The target is a pilus formation protein N-terminal domain-containing protein from Bacteroidota.

Target sequence: MKKKSIYLFFLLLAGASLIACDKDDAETNLTFDKNTITLSVDETDTVKVSGGSTPYTAVESDATVVDATVSSAKIAVKGLKVGNTTIKVTDKNGVNATFAVKVEE

Starting binder: SEALLEALLRASHDNIVDVALREGEPGDPEIVRLLKEIGRNMARILENEDEMEKNAREIARLILKLADKLPGSSYFQMAKRAADALLN

Computed backbone of the complex, before any changes:
Amino acid sequence: MKKKSIYLFFLLLAGASLIACDKDDAETNLTFDKNTITLSVDETDTVKVSGGSTPYTAVESDATVVDATVSSAKIAVKGLKVGNTTIKVTDKNGVNATFAVKVEE
Amino acid sequence: SEALLEALLRASHDNIVDVALREGEPGDPEIVRLLKEIGRNMARILENEDEMEKNAREIARLILKLADKLPGSSYFQMAKRAADALLN
Repeated sequence: MKKKSIYLFFLLLAGASLIACDKDDAETNLTFDKNTITLSVDETDTVKVSGGSTPYTAVESDATVVDATVSSAKIAVKGLKVGNTTIKVTDKNGVNATFAVKVEE
Repeated sequence: SEALLEALLRASHDNIVDVALREGEPGDPEIVRLLKEIGRNMARILENEDEMEKNAREIARLILKLADKLPGSSYFQMAKRAADALLN
């Protein structure tokens, strides 16, 4: 299978989202009580999110480094492996923001 | 070309996550698990060019599982066709 087929596959999955940004929103910025957190491996911390429209969902950029779980407006973050990553939090309307996580020994 | 691949993978992941969470059952742990596995396989593509085909095929298989959970999703019906074409 050639690289062109693989690129086409991801292009189809991406659709038009590479260009479609710039939405005119009234005030939809998600706000975190902490924009960066630092954890040891196996430790858990909580980041509070506000703004936008509930419910919230959280998906980490690298699920090998951290695990994110949403409870109401709280994002519980558990460190899994030494590293740096981000967590993307999305509201019900698709508005999102990220915060950074550093996991150290 | 590397920058293009990274942009495609990020846009694909964002789209897949957004549609699955919007159209899936809220809090479905299997949907969340599948989304996280897709992200891990995308990270592996960026880390190891020699395993691009292997990891892309795994993403395609994960998409088939998502499509099975979301039979009413127009996006995932298209994604299923693309995944089938990649795998076969």

All structures and binding effects here are computed predictions, and none has been tested experimentally.

## Candidate 1: position 13

The first substitution is His13 to Phe, in the binder's first helix, where the histidine only grazes target Val59. What it produces is essentially unaltered predicted binding. The phenylalanine rests more fully against that valine, but this extra hydrophobic contact seems too little to matter alone. The starting design remains the current lead.

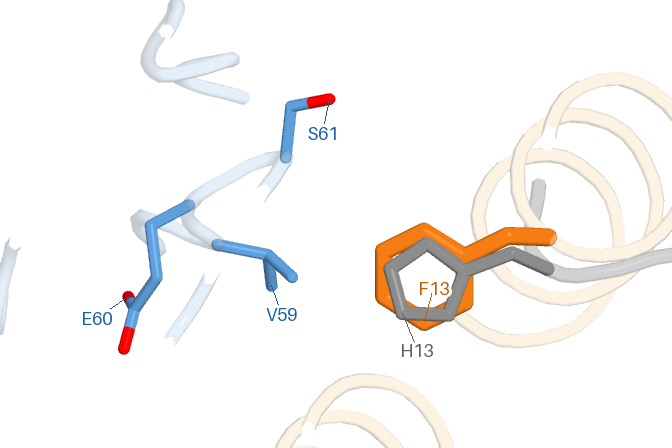
His13 to Phe beside target Val59, Glu60 and Ser61, with the old side chain gray, the new one orange and target residues blue. Here and below, any dashes link polar atoms that lie close in one sampled model; the text counts only contacts that most of the models share.

## Candidate 2: positions 1, 9, 40 and 79

This candidate combines Ser1 to Lys, Leu9 to Glu, Arg40 to Ser and Ala79 to Arg. Binder Leu9 and Arg40 lie against target Phe10 and Ala63 respectively, while binder Ser1 and Ala79 skim target Tyr7 and Leu13.

The computed verdict is detrimental, and no reliable pose emerges. Putting a charged glutamate against an aromatic ring is a plausible cause, though the other substitutions could contribute.

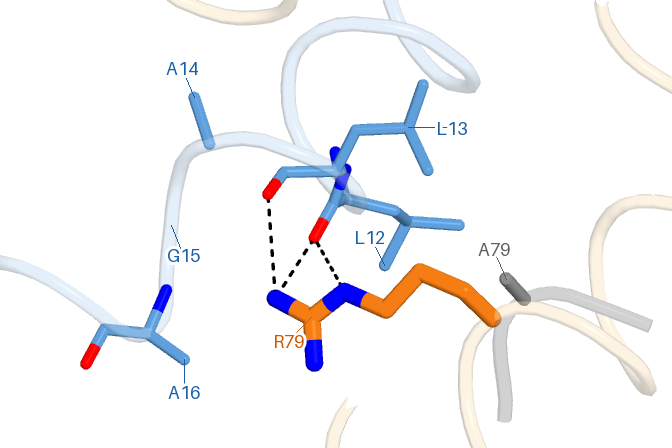
Ala79 to Arg, with target residues Leu12 through Ala16.

## Candidate 3: position 5

The binder is changed by Leu5 to Phe, at a helix 1 site touching target Tyr7. What follows is a predicted enhancement of binding, making this the current lead.

Phe5 reaches both Tyr7 and Phe10 on the target helix, and binder Leu8 also picks up target Phe10, although a few contacts elsewhere lapse. The larger ring probably helps by spanning two aromatic side chains about a helical turn apart.

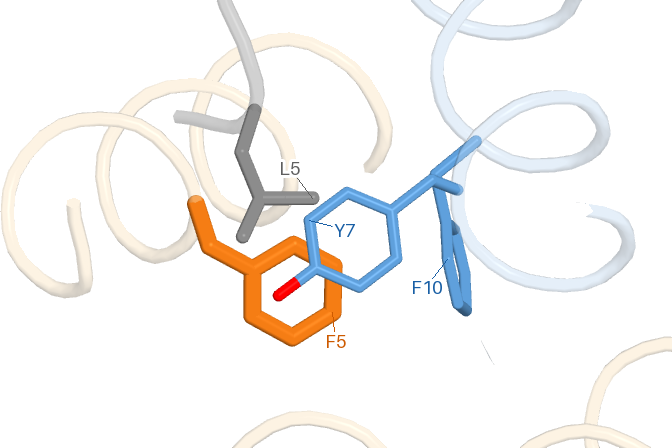
Leu5 to Phe next to target Tyr7 and Phe10.

## Candidate 4: positions 5, 14, 42 and 47

Next come Phe5 to Val, Asp14 to Gln, Met42 to Leu and Glu47 to Tyr. Binder Phe5 and Met42 both contact target Phe10, while binder Asp14 and Glu47 form salt bridges with target Lys88 and Lys81.

The modeled effect on the target interaction is probably a large impairment, with no dependable pose. Shrinking the aromatic side chain while removing two charge pairs could weaken several patches at once.

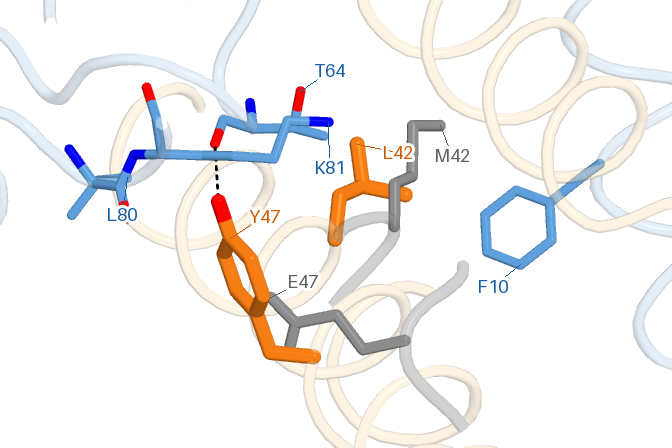
Glu47 to Tyr and Met42 to Leu, with target Phe10, Thr64, Leu80 and Lys81.

## Candidate 5: position 29

Pro29 to Gln alters a helix 2 residue that has no consistent contact with the target. What it produces is much weaker predicted binding, and the binder can no longer be placed with confidence. Contacts do not explain this. Proline restricts the backbone, so it may help set the start of the helix.

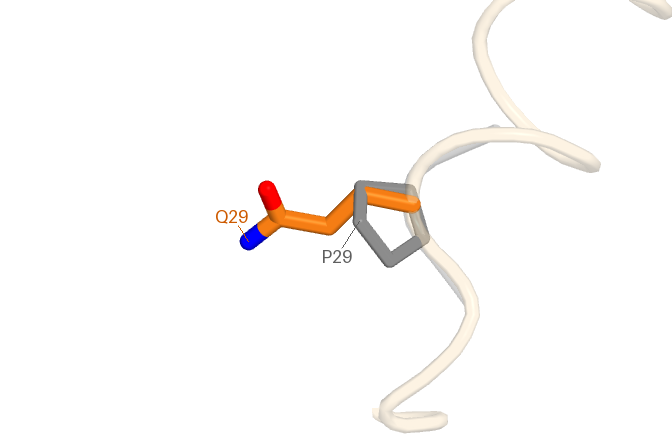
Pro29 to Gln laid onto the earlier design's pose, with no target residue close enough to draw.

## Candidate 6: positions 15, 57 and 75

The substitutions are Asn15 to Phe, Arg57 to Lys and Tyr75 to Asp. Binder Asn15 hydrogen-bonds to the backbone of target Leu13 and Ala14. Binder Tyr75, in helix 4, also bonds to that leucine's backbone, and binder Arg57 touches target Met1.

The predicted verdict on this variant is detrimental. Phe15 now meets target Ala16 and Ser17, Asp75 meets target Ala20, and Lys57 has no stable partner. Lost backbone hydrogen bonds are a likely cost, particularly at position 15, where a phenylalanine side chain cannot make them.

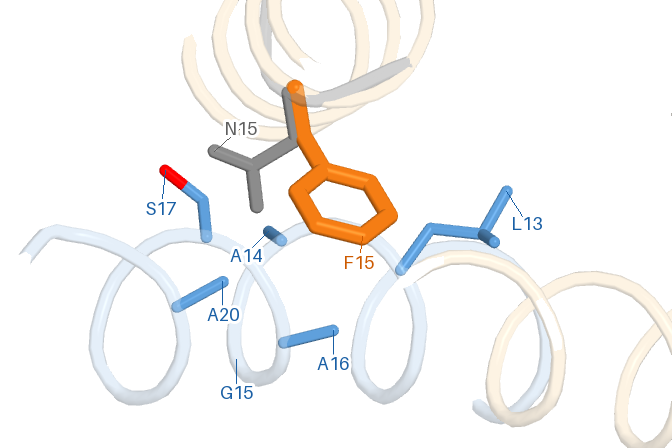
Asn15 to Phe, with target Leu13 through Ser17 and Ala20.

## Candidate 7: position 8

Leu8 to Pro changes a helix 1 residue that sits against target Phe10 and Leu11. What follows for modeled binding is impairment.

The proline keeps both partners and adds target Tyr7, while binder Phe5 trades target Phe10 for Ile6 and binder Ile59 loses target Phe9. Proline lacks the backbone NH used in helical hydrogen bonds, so it may reshape this segment in a way that suits the present neighbors poorly.

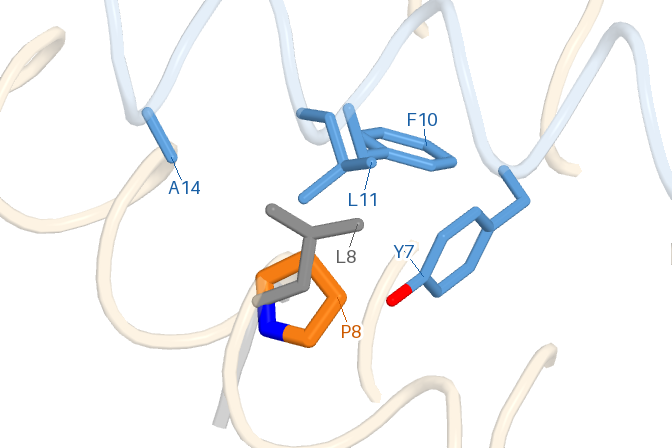
Leu8 to Pro among target Tyr7, Phe10, Leu11 and Ala14.

## Candidate 8: positions 5, 12, 17 and 26

This one carries Phe5 to Leu, Ser12 to Ala, Val17 to Ala and Pro26 to Gly. In that order, the old residues touch target Tyr7 and Phe10, hydrogen-bond to the target Phe10 backbone, cover target Val59, and rest against target Pro55 and Lys92.

Severe impairment is the probable result, as computed, and the pose is uncertain. Undoing the helpful Phe5 presumably contributes, but the other three substitutions also remove contacting atoms.

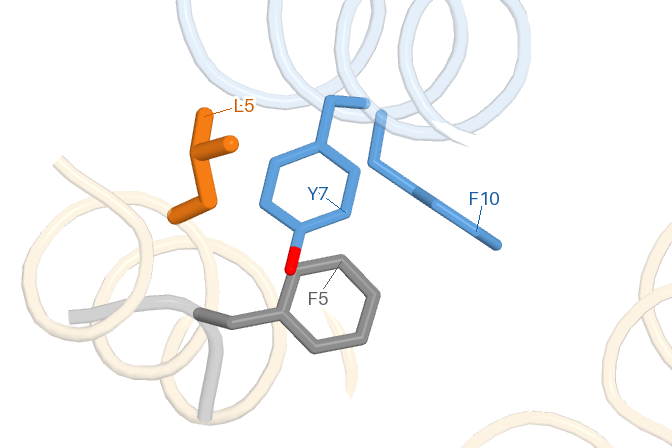
Phe5 to Leu laid onto the earlier design's pose, with target Tyr7 and Phe10.

## Candidate 9: position 13

His13 to Asn replaces a ring that lightly brushes target Val59, Glu60 and Ser61. It produces far weaker predicted binding, without a trustworthy pose. Since phenylalanine is tolerated here, ring size or asparagine's poor helix propensity may matter. Such faint contacts hardly explain the size of the loss.

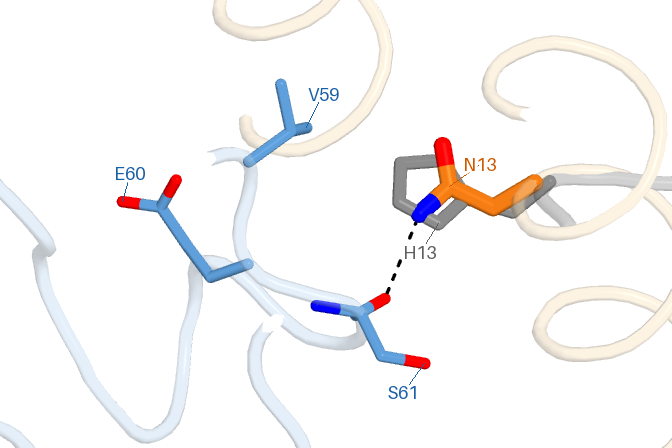
His13 to Asn near target Val59, Glu60 and Ser61.

## Candidate 10: positions 18 and 22

Asp18 to Glu and Arg22 to Leu both fall late in helix 1. Binder Asp18 pairs with target Lys88, while binder Arg22 has no regular target partner.

The modeled verdict is strongly detrimental, with no settled placement. Glutamate keeps the charge, so either its extra length suits the salt bridge poorly or the arginine has an indirect role. This pair cannot separate those possibilities.

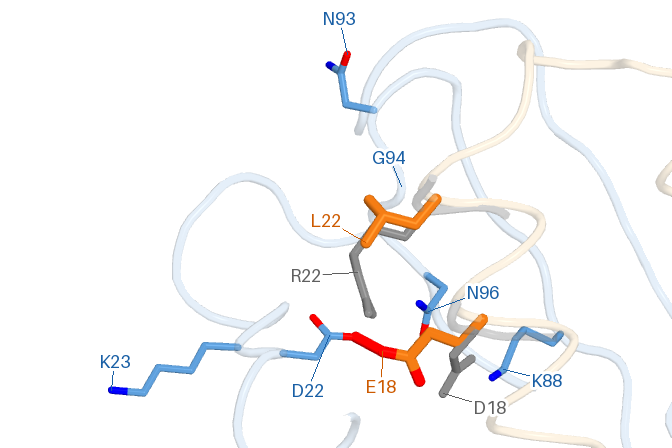
Asp18 to Glu and Arg22 to Leu, with target residues including Asp22, Lys23, Lys88 and Asn96.

## Candidate 11: positions 14 and 52

The binder is changed by Asp14 to Glu, at another salt bridge to target Lys88, and Met52 to Phe, where helix 3 meets target Ile6. A large predicted impairment follows, and no convincing complex forms in the model. A rigid ring may not fit where flexible methionine does, or the longer acid may be misplaced.

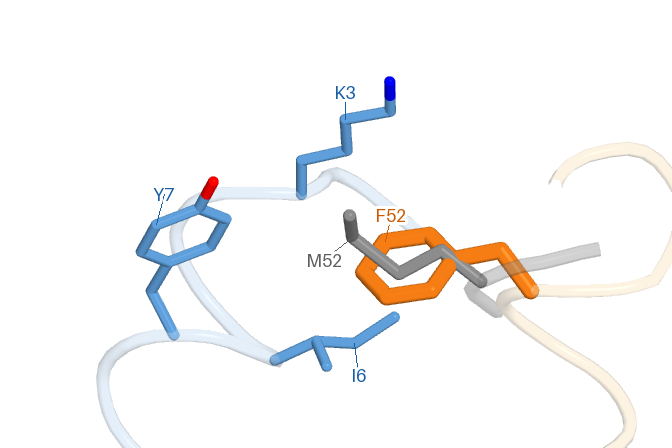
Met52 to Phe beside target Lys3, Ile6 and Tyr7.

## Candidate 12: positions 8, 9, 13 and 43

Here Leu8 to Pro and His13 to Phe return alongside Leu9 to Ile and Ala43 to Met. Both binder leucines contact target Phe10. Binder His13 skims the region around target Val59, and binder Ala43, in helix 2, just reaches target Thr64.

The prediction is a probable improvement, and all four substitutions enter the current lead. Pro8 contacts target Tyr7, Phe10 and Leu11, Ile9 retains target Phe10, Phe13 covers target Val59, and Met43 extends to target Asp62 and Thr64. Binder Asp14 loses its salt bridge.

Earlier, Pro8 alone is harmful and Phe13 alone is neutral. The gain therefore seems to come from Ile9, Met43 or the way the substitutions fit together.

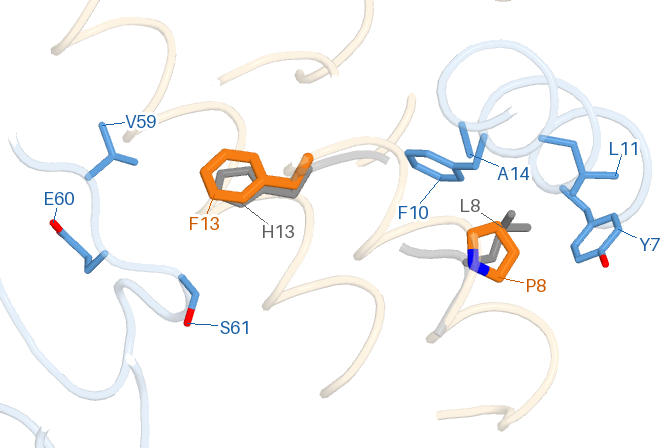
Leu8 to Pro and His13 to Phe, with target residues including Tyr7, Phe10, Leu11 and Val59.

## Candidate 13: positions 49 and 75

Glu49 to Pro replaces a loop residue salt-bridged to target Lys3, and Tyr75 to Leu replaces one hydrogen-bonded to the target Leu13 backbone. What they produce is tighter predicted binding, so both carry forward.

Pro49 makes no lasting target contact, and Leu75 only grazes target Leu12 and Leu13. Elsewhere, binder Ile16 gains target Leu13 and binder Ala83 gains target Phe9. The substituted residues' contacts do not explain the gain, though a stiffer loop might.

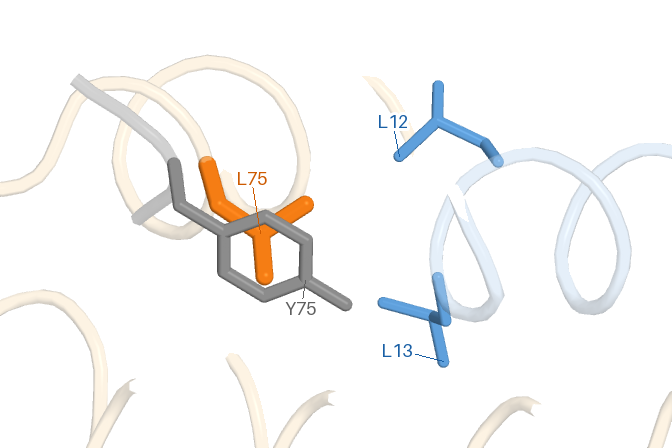
Tyr75 to Leu next to target Leu12 and Leu13.

## Candidate 14: positions 12, 43, 52 and 56

This candidate has Ser12 to Met, Met43 to Lys, Met52 to Leu and Ala56 to Ile. Binder Ser12 bonds to the backbone of target Phe10 and Ala14, binder Met43 touches target Asp62, and the other two sit against target Ile6.

The computed verdict is heavily detrimental, leaving the pose unresolved. Enlarging the small residues at 12 and 56 may crowd the target helix, although neither change is isolated.

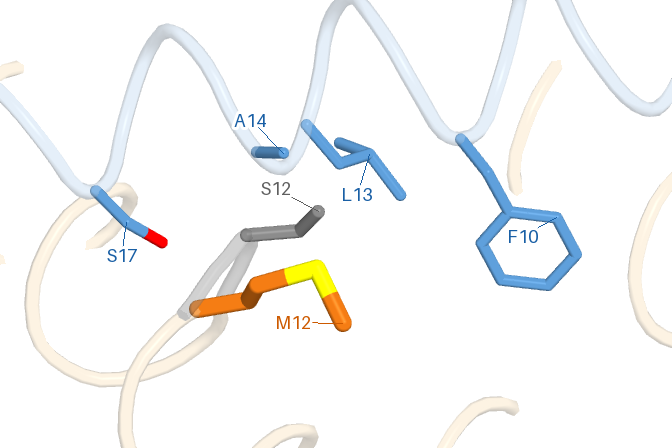
Ser12 to Met, with target Phe10, Leu13, Ala14 and Ser17.

## Candidate 15: positions 9, 22 and 78

The binder takes Ile9 to Ala, Arg22 to Ile and Met78 to Glu. Its Ile9 contacts target Phe10, its Met78 contacts target Leu12, and its Arg22 still lacks a consistent partner.

What follows is a steep fall in predicted binding, with no credible pose. Trimming one hydrophobic contact and charging another probably undermines the grip on the target helix. Losing Arg22, as in candidate 10, may also count.

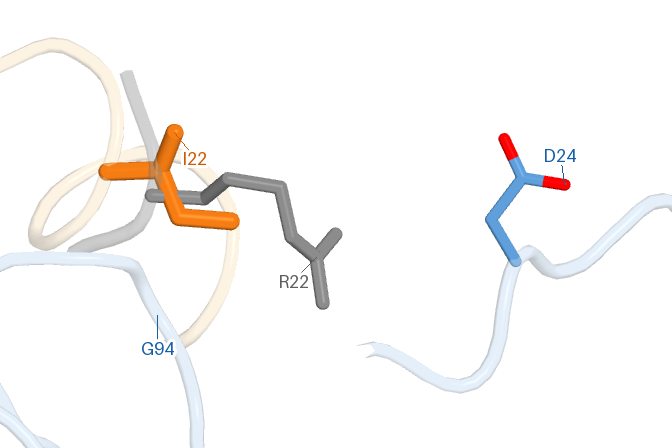
Arg22 to Ile near target Asp24 and Gly94.

## Candidate 16: positions 36, 47, 57 and 59

The set is Lys36 to Val, Glu47 to Asp, Arg57 to Val and Ile59 to Leu. On helix 2, binder Lys36 pairs with target Glu60 and bonds to the target Ala68 backbone, while binder Glu47 pairs with target Lys81. On helix 3, Arg57 touches target Met1, and Ile59 touches target Phe9 and Phe10.

The expected effect on binding is major impairment. The pose shifts, putting Val36 against target Lys102 and leaving Asp47 unpaired. Leu59 keeps its partners, and Val57 only brushes target Met1. The two lost salt bridges plausibly help hold the binder in register.

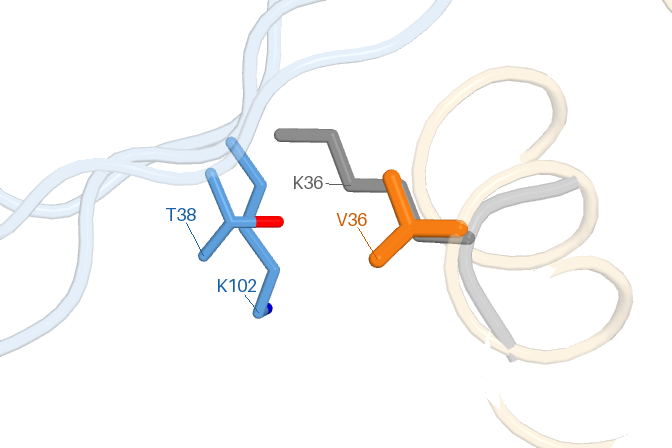
Lys36 to Val with the old binder laid onto the new pose, beside target Thr38 and Lys102.

## Candidate 17: positions 11, 25 and 75

Ala11 to Trp, Glu25 to Pro and Leu75 to Tyr come together. Binder Ala11 skims target Ala14 and Ser17, binder Leu75 skims target Leu12 and Leu13, and Glu25 sits in a binder loop without sustained target contact.

They produce tighter modeled binding and become part of the current lead. Trp11 lies on target Ala14, Tyr75 regains its backbone hydrogen bond and packs against target Leu13, and Pro25 still has no regular partner. Added hydrophobic coverage, the restored bond and loop stiffening could each contribute.

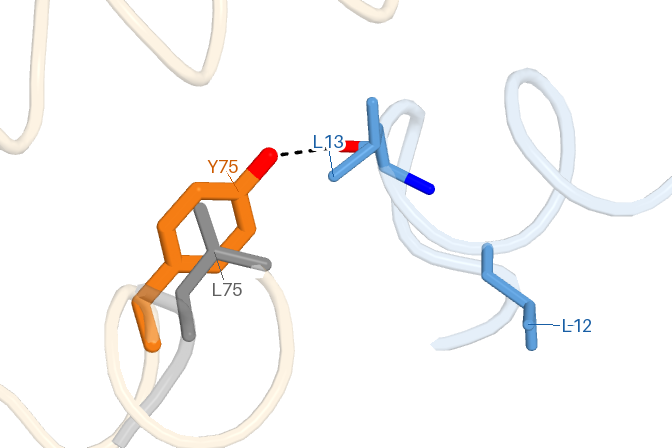
Leu75 to Tyr beside target Leu12 and Leu13.

## Candidate 18: position 12

Ser12 to Glu changes a small helix 1 residue nestled against target Leu13 and Ala14. The predicted verdict is detrimental.

The glutamate hydrogen-bonds to target Ser17 and the target Ala14 backbone. However, binder Glu2 loses its salt bridge to target Lys3, and binder Phe5 loses target Lys3 and Ile6. Accommodating the longer side chain may pry the start of helix 1 away.

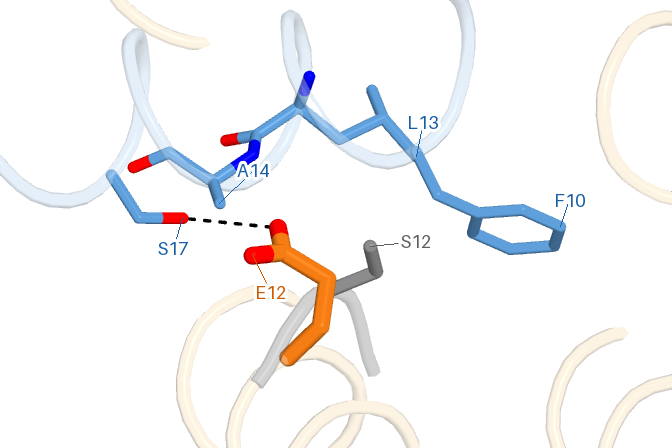
Ser12 to Glu among target Phe10, Leu13, Ala14 and Ser17.

## Candidate 19: position 8

The binder is changed by Pro8 to Leu, restoring the original residue where proline touches target Tyr7, Phe10 and Leu11. What follows for predicted binding is impairment.

Leu8 lacks the target Tyr7 contact. Binder Phe5 swaps target Lys3 and Ile6 for Phe10, and binder Glu2 loses its salt bridge. Because the opposite substitution hurts in candidate 7, the preference here apparently depends on the surrounding sequence, perhaps on neighboring Ile9.

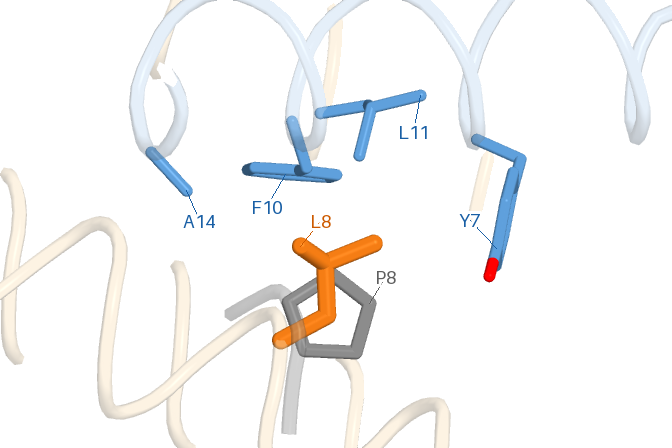
Pro8 to Leu, with target Tyr7, Phe10, Leu11 and Ala14.

## The resulting design and what the target favors

Candidate 17 is the best overall, with a confidently modeled interface and far better predicted binding than the start. It carries Leu5 to Phe, Leu8 to Pro, Leu9 to Ile, Ala11 to Trp, His13 to Phe, Glu25 to Pro, Ala43 to Met and Glu49 to Pro.

Final binder: SEALFEAPIRWSFDNIVDVALREGPPGDPEIVRLLKEIGRNMMRILENPDEMEKNAREIARLILKLADKLPGSSYFQMAKRAADALLN

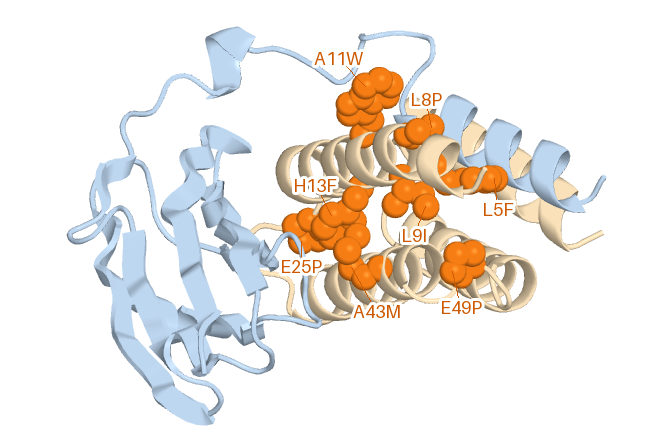
The final complex, with the target pale blue, the binder pale orange and side chains that differ from the start as orange spheres.

The predictions favor a hydrophobic cradle for the target helix from Ile6 to Ala14. Binder Phe5, Pro8, Ile9 and Trp11 line it, together with Met42, Ile45, Met52, Ile59, Ile63, Met78 and Leu86. An aromatic ring at position 5 has direct support, whereas proline at 8 is favored only in the later sequence. Position 12 does best small, and binder Asn15 and Tyr75 supply hydrogen bonds to the target backbone, though the tyrosine appears replaceable.

Over the target's strands and loops, the favored binder puts Phe13 and Val17 on target Val59 and matches charges: binder Asp18, Lys36 and Glu47 pair with target Lys88, Glu60 and Lys81 respectively.

The predictions disfavor shrinking or charging the hydrophobic lining, enlarging its small residues and disturbing those charge pairs, although much of that evidence comes from combined substitutions. They also argue against asparagine at binder position 13 and for keeping binder Pro29, and possibly Arg22, even though neither holds a consistent contact with the target.